Side-chain substitutions in a minibinder against non-heme chloroperoxidase

The target is a bacterial non-heme chloroperoxidase, and the chain used here may be only one domain of the enzyme.

Target sequence: MPYLEKTTAQHDADVSIYFEDQGEGQPIILIHGWPLSGAMWEYQVPTLIENGYRVITYDRRGFGKSSRPWNGYDYHTMAEDLNDLIEQLEIEDVILVGFSMGGGELAQYVDTFGTSKIDKLVFMSSIAPYLLKTDDNPSGAPR

The site is a beta strand, together with the loops at either end and the helical segments beside it. Its middle is largely hydrophobic, and charged side chains sit around its rim. The binder is a 74-residue minibinder.

Starting sequence: MRVRYVRRDEDGFAVSEVLDDDGRVVGKLLANDKGRALFLFDADNALDARRYLAFINRPELYPKNPDEVVEIPR

The predicted pose of the binder on its target:
């Protein structure tokens, strides 16, 4: 089931968050920018998997295949979605990658939940991210 | 925290090191002349994440030359 269902004693029982969880190894969560979706990472995911990472993408509330609630688009609520995903998937020692608006979500996540589950943070400011080049692999594929 | 220019790689990215107050390398900044930038750092240094996010969005502050060291604004 590629959906996080927030139907427990969490914030919004009507929100479904679409995610993909592929590969094995150290987890990387790729967080899309506005107004995109997890699909923006389609060229990076296979290469990261081939390099031994477990790669998680998700569609932020209001985008892609995720629910479009009337409210809850503040950074705190979106960081709670990320935390719920991390907890449901039992993720530890994660590399969090945020493109554009996704960087703001990461900053809010750190403010709210701390860094205990995080190995590294990556902020990206450009359209064609070069994750492998910066994730300690300087020969990584440019994209 | 400071950012020290190291080199330009074969793909045209300026590679810089992020240094803590003790001079230890705790992260990387890669940036090219086409506005592509990436800022990676260890979680132990992530508590000021908003400061680092603000820095990546100010490419005029990046070090660009050998031996150049710049301070990340507070």
């Amino acid at each position: 089931m590629p959906y996080l269902e927030k139907t427990t004693a969490q914030h919004d029982a009507d929100v479904s968050i679409y995610f993909e969880d592929q590969g094995e190894g150290q987890p990387i969560i790729l967080i899309h920018g506005w107004p995109l979706s997890g699909a923006m990472w389609e060229y990076q995911v296979p290469t990261l998997i081939e390099n031994g990472y477990r790669v998680i993408t998700y569609d932020r509330r209001g985008f892609g295949k995720s629910s479009r609630p009337w409210n809850g688009y503040d950074y705190h609520t979106m960081a709670e979605d990320l935390n719920d995903l991390i907890e449901q998937l039992e993720i530890e020692d994660v590399i969090l990658v945020g493109f554009s608006m996704g960087g703001g979500e990461l900053a809010q996540y750190v403010d709210t939940f701390g860094t205990s589950k995080i190995d590294k943070l990556v902020f990206m400011s450009s359209i064609a991210p070069y994750l492998l080049k910066t994730d300690d692999n300087p020969s990584g594929a440019p994209r | 925290m400071r950012v020290r220019y190291v080199r330009r790689d074969e793909d045209g990215f300026a590679v810089s090191e992020v240094l803590d107050d003790d001079g230890r390398v705790v992260g990387k900044l890669l940036a090219n002349d086409k506005g592509r930038a990436l800022f990676l750092f260890d979680a132990d240094n992530a508590l000021d994440a908003r400061r680092y996010l603000a820095f990546i969005n100010r490419p005029e502050l990046y070090p660009k030359n050998p031996d150049e060291v710049v301070e990340i604004p507070r």

All the structures and effects on binding described here are computed rather than measured, and they may be mistaken.

In the starting model, the binder's fourth strand pairs with the target's strand. Binder residues Ala37, Phe39, Phe41 and, in the following loop, Ala43 form backbone hydrogen bonds with the target's Ser125, Phe123, Leu121 and Asp119, respectively. The binder's first helix lies over the target's Phe123 and the helix bearing Ala107, Gln108 and Asp111. Every substitution is in the binder, and each design is made from and compared with the incumbent, the best design up to that point.

Binding to the target with serine in place of Leu38 is predicted to be preserved. The leucine, on the pairing strand, rests against the target's Val122, Met124, Leu131 and Thr134, whereas the serine touches only Tyr130. One would expect a penalty for giving up so much hydrophobic contact, and the contacts do not explain its absence. The starting design remains the incumbent.

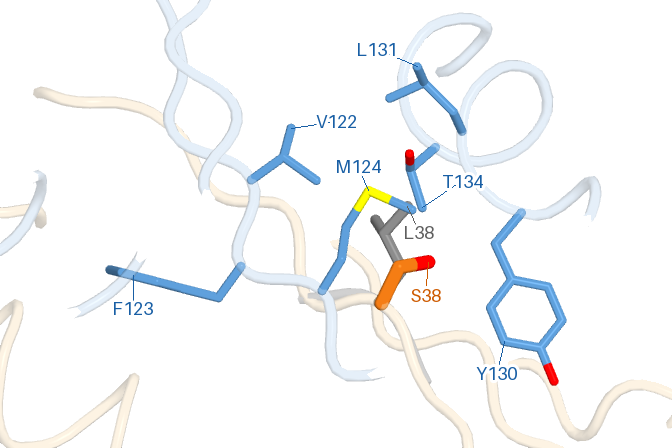
Serine (orange) in place of the binder's Leu38 (gray), with target residues in blue, including Val122, Met124 and Tyr130. Each close-up shows one of several predicted models, with close polar atoms joined by dashes; the text follows the consensus of the predictions, so the two can differ.

Computed affinity with valine in place of Ala37, alanine in place of Phe41 and valine in place of Ile56 turns out essentially unchanged. Both strand positions keep their backbone pairing, although Ala41 gives up the ring's packing against the target's Leu121 and Phe123. On the binder's helix, Val56 only grazes the target's Phe123. The retained pairing may be what holds the design level, but gains and losses could also be cancelling. The set is not kept.

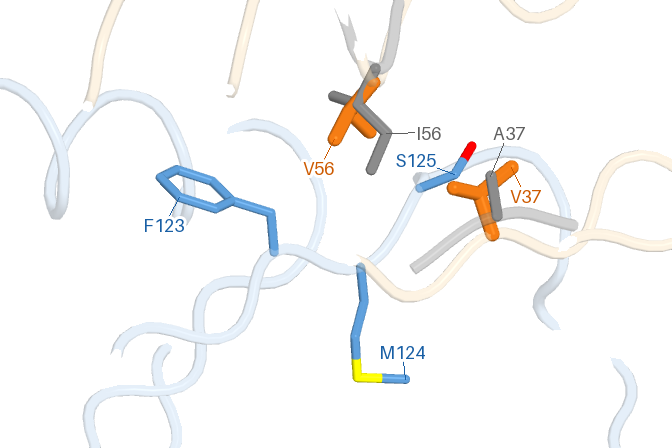
Valines in place of Ala37 and Ile56, beside the target's Phe123, Met124 and Ser125.

If we put glutamate in place of Leu40, what we see is tighter predicted binding. This strand position lies against the target's Lys120 and Val122. Glutamate keeps both contacts, as its methylene groups allow, and adds a salt bridge to the lysine. That charge pairing probably outweighs the nearness of the target's like-charged Asp135. This design becomes the incumbent.

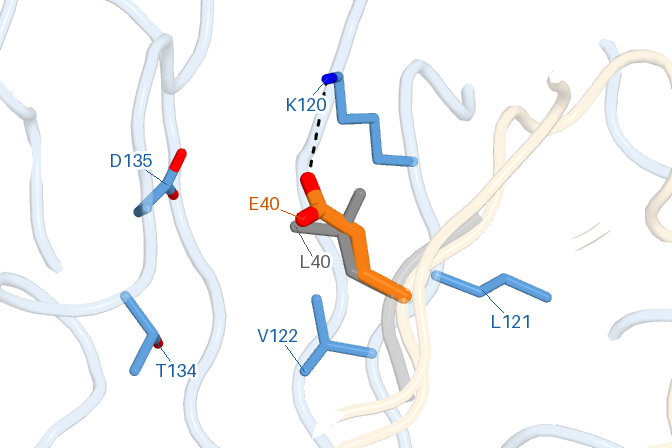
Glutamate in place of Leu40, with the target's Lys120, Val122 and Asp135.

With isoleucine in place of Tyr52, modelled binding is unaffected. In the incumbent this helix tyrosine only brushes the target's Phe123, and isoleucine sits more fully against the ring. The closer contact brings no evident benefit, so the tyrosine stays.

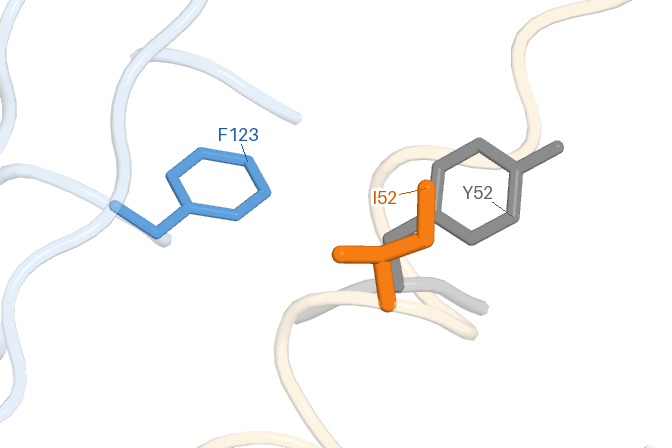
Isoleucine in place of Tyr52, next to the target's Phe123.

Binding with isoleucine in place of Leu30 is preserved in the prediction. From the binder's third strand, leucine makes glancing contact with the target's Thr134, and isoleucine firms that up. The two side chains match in size and are similarly hydrophobic, which may be why the exchange matters so little. Leu30 is retained.

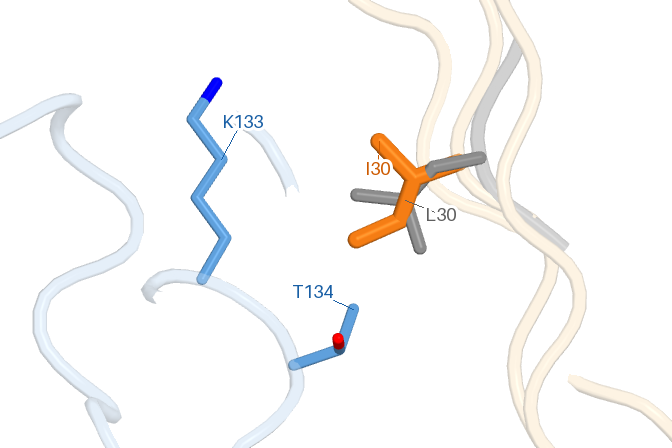
Isoleucine in place of Leu30, near the target's Lys133 and Thr134.

Predicted affinity with isoleucine in place of Arg50 turns out far lower. The arginine links the binder's helix to the target's, lying against Ala107, hydrogen bonding to Gln108 and forming a salt bridge with Asp111. The variant cannot be placed on the target with any confidence, so there are no new contacts to inspect. A short hydrocarbon side chain can supply neither polar interaction, and the likely reading is that an anchor has been removed. Arg50 stays.

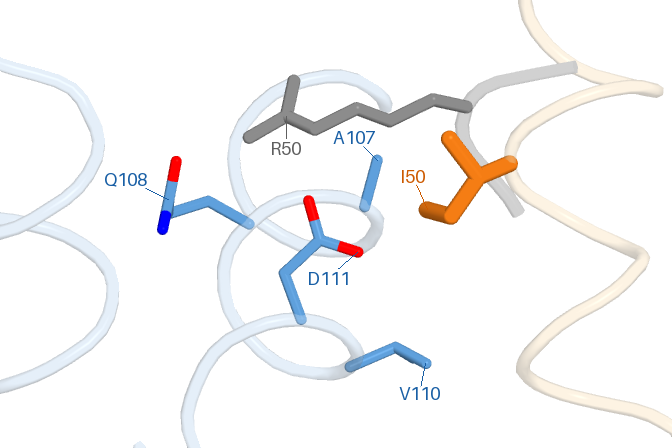
Isoleucine in place of Arg50, laid onto the incumbent's pose beside the target's Ala107, Gln108 and Asp111.

If we introduce serine in place of Ala43, the model gives looser binding. The alanine sits in the loop just past the pairing strand, tucked against the target's Ile118 and Asp119 and bonded to Asp119 through the backbone. Serine keeps all of this and adds a hydrogen bond to the backbone of Ile118, so the contacts alone do not explain the loss. Perhaps the hydroxyl crowds a snug spot, or costs more to strip of water than its new bond repays. The alanine is kept.

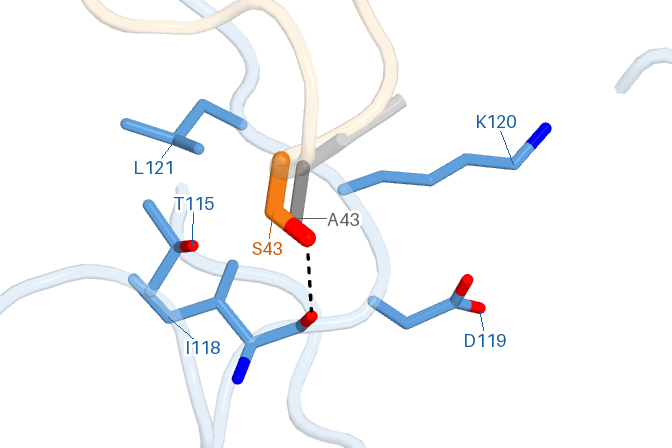
Serine in place of Ala43, with the target's Thr115, Ile118 and Asp119.

With methionine in place of Asp11, predicted binding is about the same. The aspartate reaches from a binder loop to form a salt bridge with the target's Lys133, while methionine finds no lasting partner. Salt bridges exposed to water are often worth little, and this may be such a case. The incumbent stands.

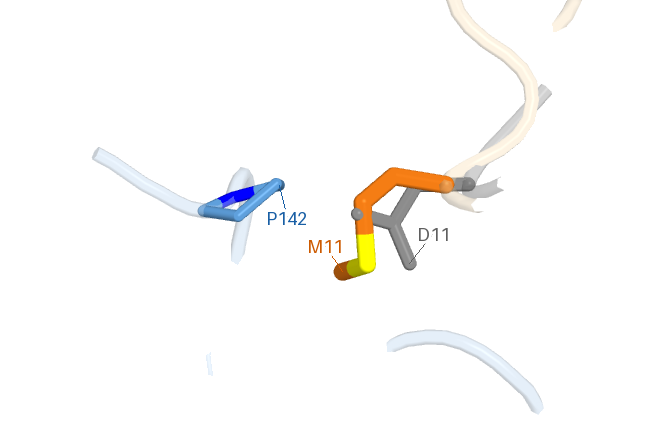
Methionine in place of Asp11, with the earlier binder laid onto the new pose near the target's Pro142.

Binding with glutamate in place of Arg36, valine in place of Ala37 and glutamate in place of Leu47 is predicted to be improved. On the pairing strand, Arg36 only skims the target's Ser125, Ser126 and Pro129, whereas Glu36 settles against Ser126. Val37 keeps the alanine's hydrogen bonds to the target's Ser125. In the loop before the binder's helix, Leu47 hardly reaches the target's Val110, and Glu47 makes no persistent contact. A better fit at position 36 could help, as could a polar residue at a little-buried position, but no single substitution can take the credit. The gain comes even though the binder's Asp11 loses its salt bridge. All three substitutions pass into the new incumbent.

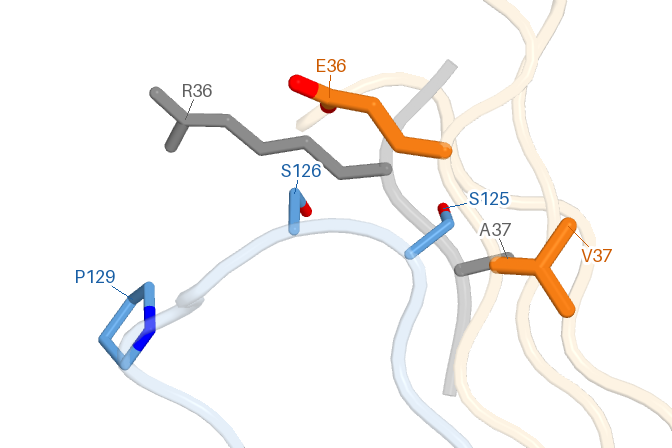
Glutamate in place of Arg36 and valine in place of Ala37, with the target's Ser125, Ser126 and Pro129.

Computed affinity with histidine in place of Lys28, leucine in place of Ala49 and glutamate in place of Ile56 turns out lower. Position 28 has no stable target contact either way. Leu49 reaches further than alanine, meeting the target's Ala107, Val110 and Phe123, while Glu56 keeps only a trace of the isoleucine's packing against Phe123. A carboxylate beside that hydrophobic ring is a plausible cause, but crowding by the leucine or an indirect effect of the histidine cannot be excluded. None is carried forward.

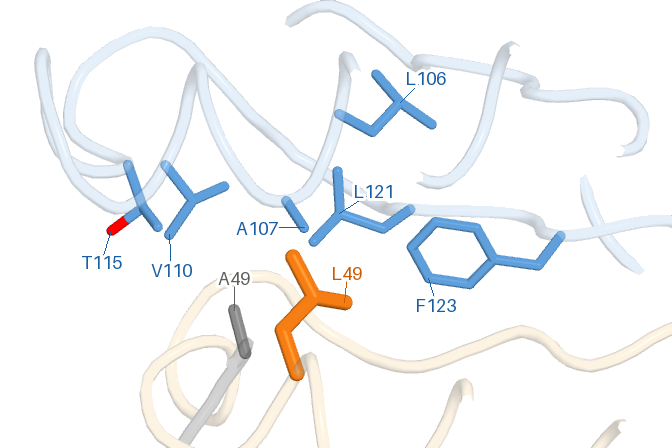
Leucine in place of Ala49, among target residues including Ala107, Val110 and Phe123.

If we put aspartate in place of Arg7, what we see is looser modelled binding. Neither side chain, on the binder's first strand, holds a contact with the target, and the binder's Asp11 even regains its salt bridge. The contacts therefore offer no explanation, though a charge reversal could act through longer-range electrostatics or the binder's own fold. Arg7 remains.

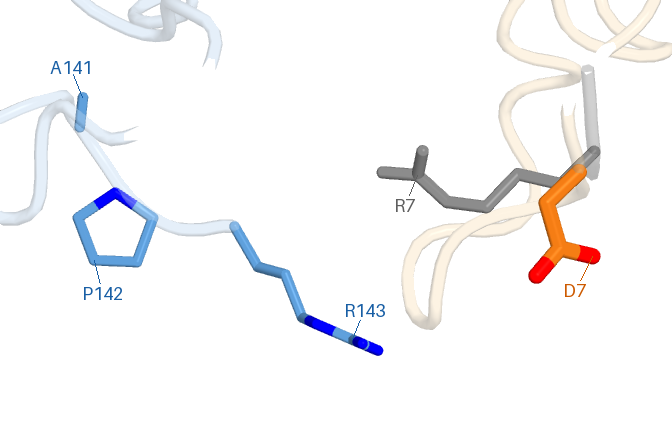
Aspartate in place of Arg7, with the target's Ala141, Pro142 and Arg143.

With lysine in place of Arg7, glutamate in place of Asp9 and aspartate in place of Glu40, predicted binding is far worse. Every charge is conserved, yet no reliable arrangement of the complex emerges. Of the three original residues only Glu40 steadily touches the target, at Lys120 and Val122. Aspartate is a methylene shorter and less at home in a beta strand, which makes it the natural suspect, although it is not tested alone. The incumbent is unchanged.

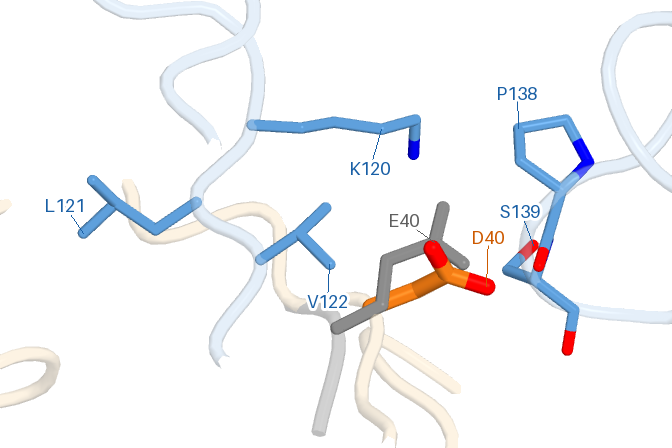
Aspartate in place of Glu40, laid onto the incumbent's pose by the target's Lys120 and Val122.

Binding with tryptophan in place of Leu30 is impaired in the model. The leucine now rests on the target's Tyr130, and the indole lies against Lys133 and Thr134 instead. Along the pairing strand, the binder's Gly35 loses its hydrogen bond to the target's Ser125, and Leu38 and Glu40 come away from the target's Val122 and Lys120, respectively. Since isoleucine was tolerated here, the trouble is probably bulk that disturbs the neighbouring strand. The leucine stays.

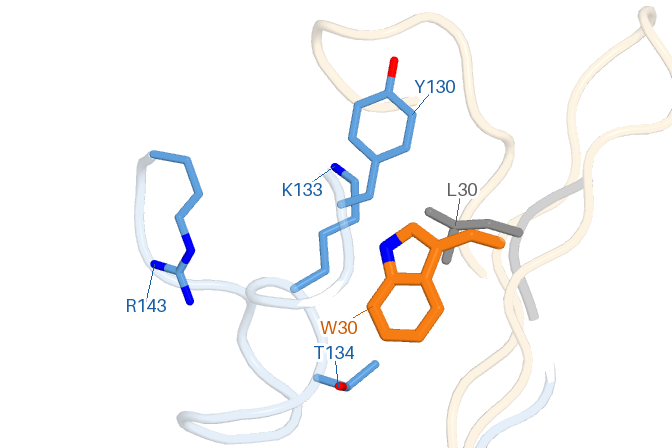
Tryptophan in place of Leu30, with the target's Tyr130, Lys133 and Thr134.

Predicted affinity with tyrosine in place of Lys28, valine in place of Gly35 and leucine in place of Glu40 turns out much lower, and the binder shifts on the target. Tyr28 picks up the target's Pro138, and Val35 keeps the backbone hydrogen bond to the target's Ser125. Leu40 still touches the target's Val122 but no longer Lys120. Undoing the earlier favorable substitution probably contributes, though the added bulk at the other two positions may share in the loss. The design is set aside.

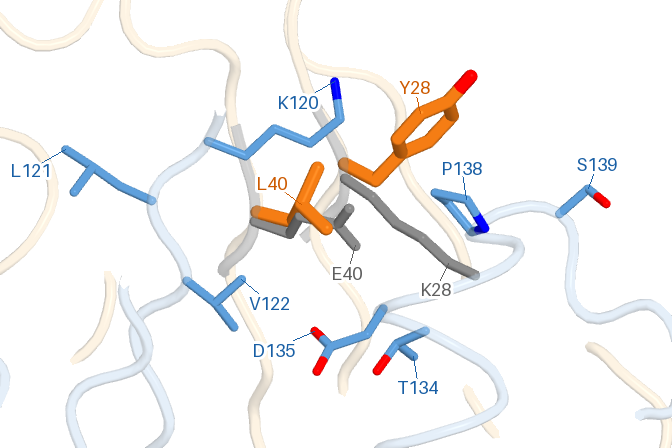
Leucine in place of Glu40 and tyrosine in place of Lys28, with the target's Lys120, Val122 and Pro138.

If we introduce isoleucine in place of Phe41, the prediction is tighter binding. Both residues pair with the backbone of the target's Leu121 and pack against that residue, so the visible differences lie nearby. The binder's Phe39 gains contact with the target's Phe123, its Ala46 moves from the target's Val110 to Leu121, and its Asp11 recovers a salt bridge as Asp42 loses one. Beta-branched residues suit strands, and this smaller one may let its neighbours settle onto the hydrophobic patch. This design takes over as the incumbent.

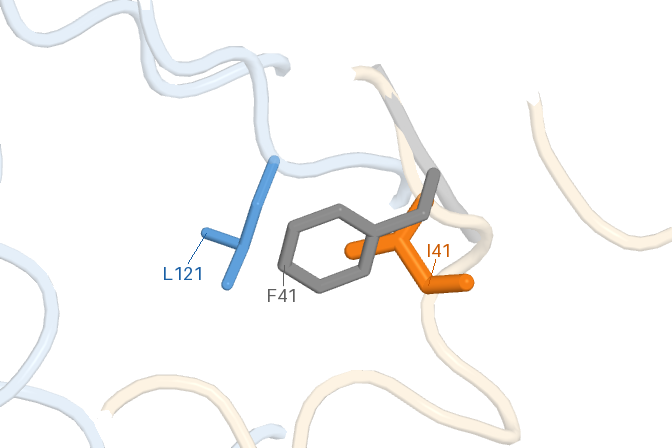
Isoleucine in place of Phe41, against the target's Leu121.

With glutamine in place of Glu10, computed binding is unaffected. This loop residue trades a faint contact with the target's Arg143 for an equally faint one with Pro138. Its charge seems to matter little at the fringe of the interface, and the glutamate is left as it is.

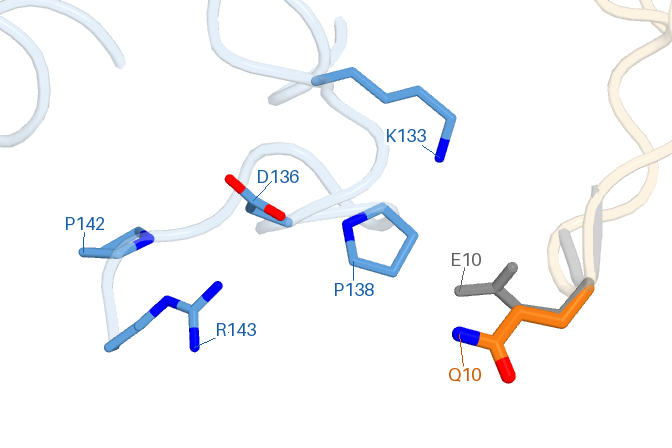
Glutamine in place of Glu10, near the target's Pro138 and Arg143.

Binding with leucine in place of Ala43 is predicted to be severely impaired. Leucine touches the target's Thr115, Ile118 and Leu121, but the alanine's backbone hydrogen bond to Asp119 is gone. The binder's Ala46 also loses the target's Leu121, and its Arg50 loses the target's Ala107. The larger side chain appears to wedge this end of the interface open, consistent with the poor tolerance of serine. Ala43 is retained.

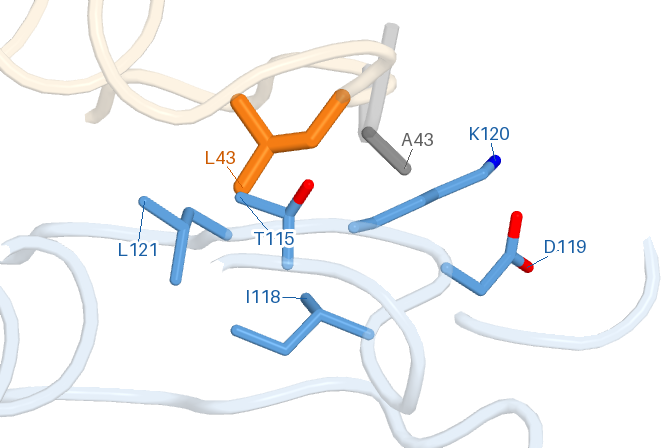
Leucine in place of Ala43, with the target's Thr115, Ile118, Asp119 and Leu121.

Modelled affinity with alanine in place of Leu53 turns out about unchanged. On the binder's helix, leucine spans the target's Gly103 and Phe123, and alanine keeps only the latter. The binder's Tyr52 now leans on that ring too, which may make up the difference. The incumbent holds.

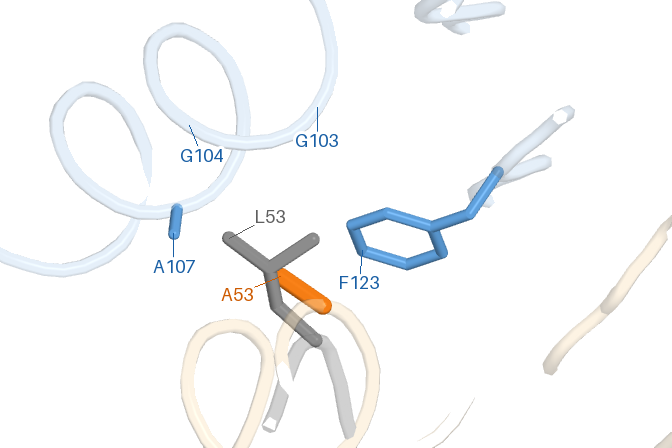
Alanine in place of Leu53, facing the target's Gly103 and Phe123.

If we put valine in place of Ala43, what we see is looser predicted binding. Valine keeps the contacts with the target's Ile118 and Asp119, including the backbone hydrogen bond, and also reaches Thr115. No lost contact accounts for the result, but limited room would fit all three substitutions here: serine and valine keep the backbone bond at some cost, and leucine breaks it at a much greater one. The alanine stays.

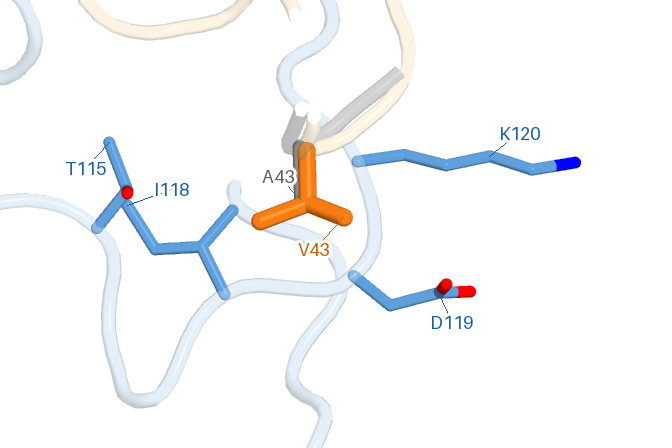
Valine in place of Ala43, beside the target's Thr115, Ile118 and Asp119.

The best design overall is thus the one carrying Glu36, Val37, Glu40, Ile41 and Glu47. It is predicted to bind far better than the starting design, and its interface is modelled with confidence.

Final sequence: MRVRYVRRDEDGFAVSEVLDDDGRVVGKLLANDKGEVLFEIDADNAEDARRYLAFINRPELYPKNPDEVVEIPR

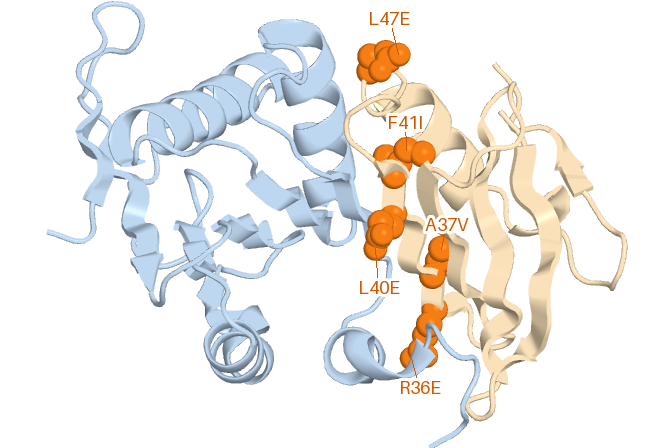
The whole final complex, with the target in pale blue, the binder in pale orange and the side chains that differ from the start as orange spheres.

What the predictions favor against this target is a strand that pairs with its backbone from Asp119 to Ser125, through binder positions 37, 39, 41 and 43, backed by a helix that covers the target's Phe123. Position 40 does best with glutamate, which can both lie along the target's Val122 and pair with Lys120. Position 41 prefers isoleucine to phenylalanine, and position 43 prefers alanine to every larger residue tried. On the helix, arginine at 50 offers the reach and charge to engage the target's Gln108 and Asp111. Glu36, Val37 and Glu47 are favored as a group.

The predictions argue against bulk at binder position 43, tryptophan at 30, isoleucine at 50 and aspartate at 7. Shortening Glu40 or putting a charge at 56 also looks risky, though that evidence comes only from combined substitutions. Positions 10, 11, 38, 52 and 53 each tolerate the one change tried. Extra contact alone is a poor guide here, since several substitutions touch more of the target and still leave predicted binding level or weaker.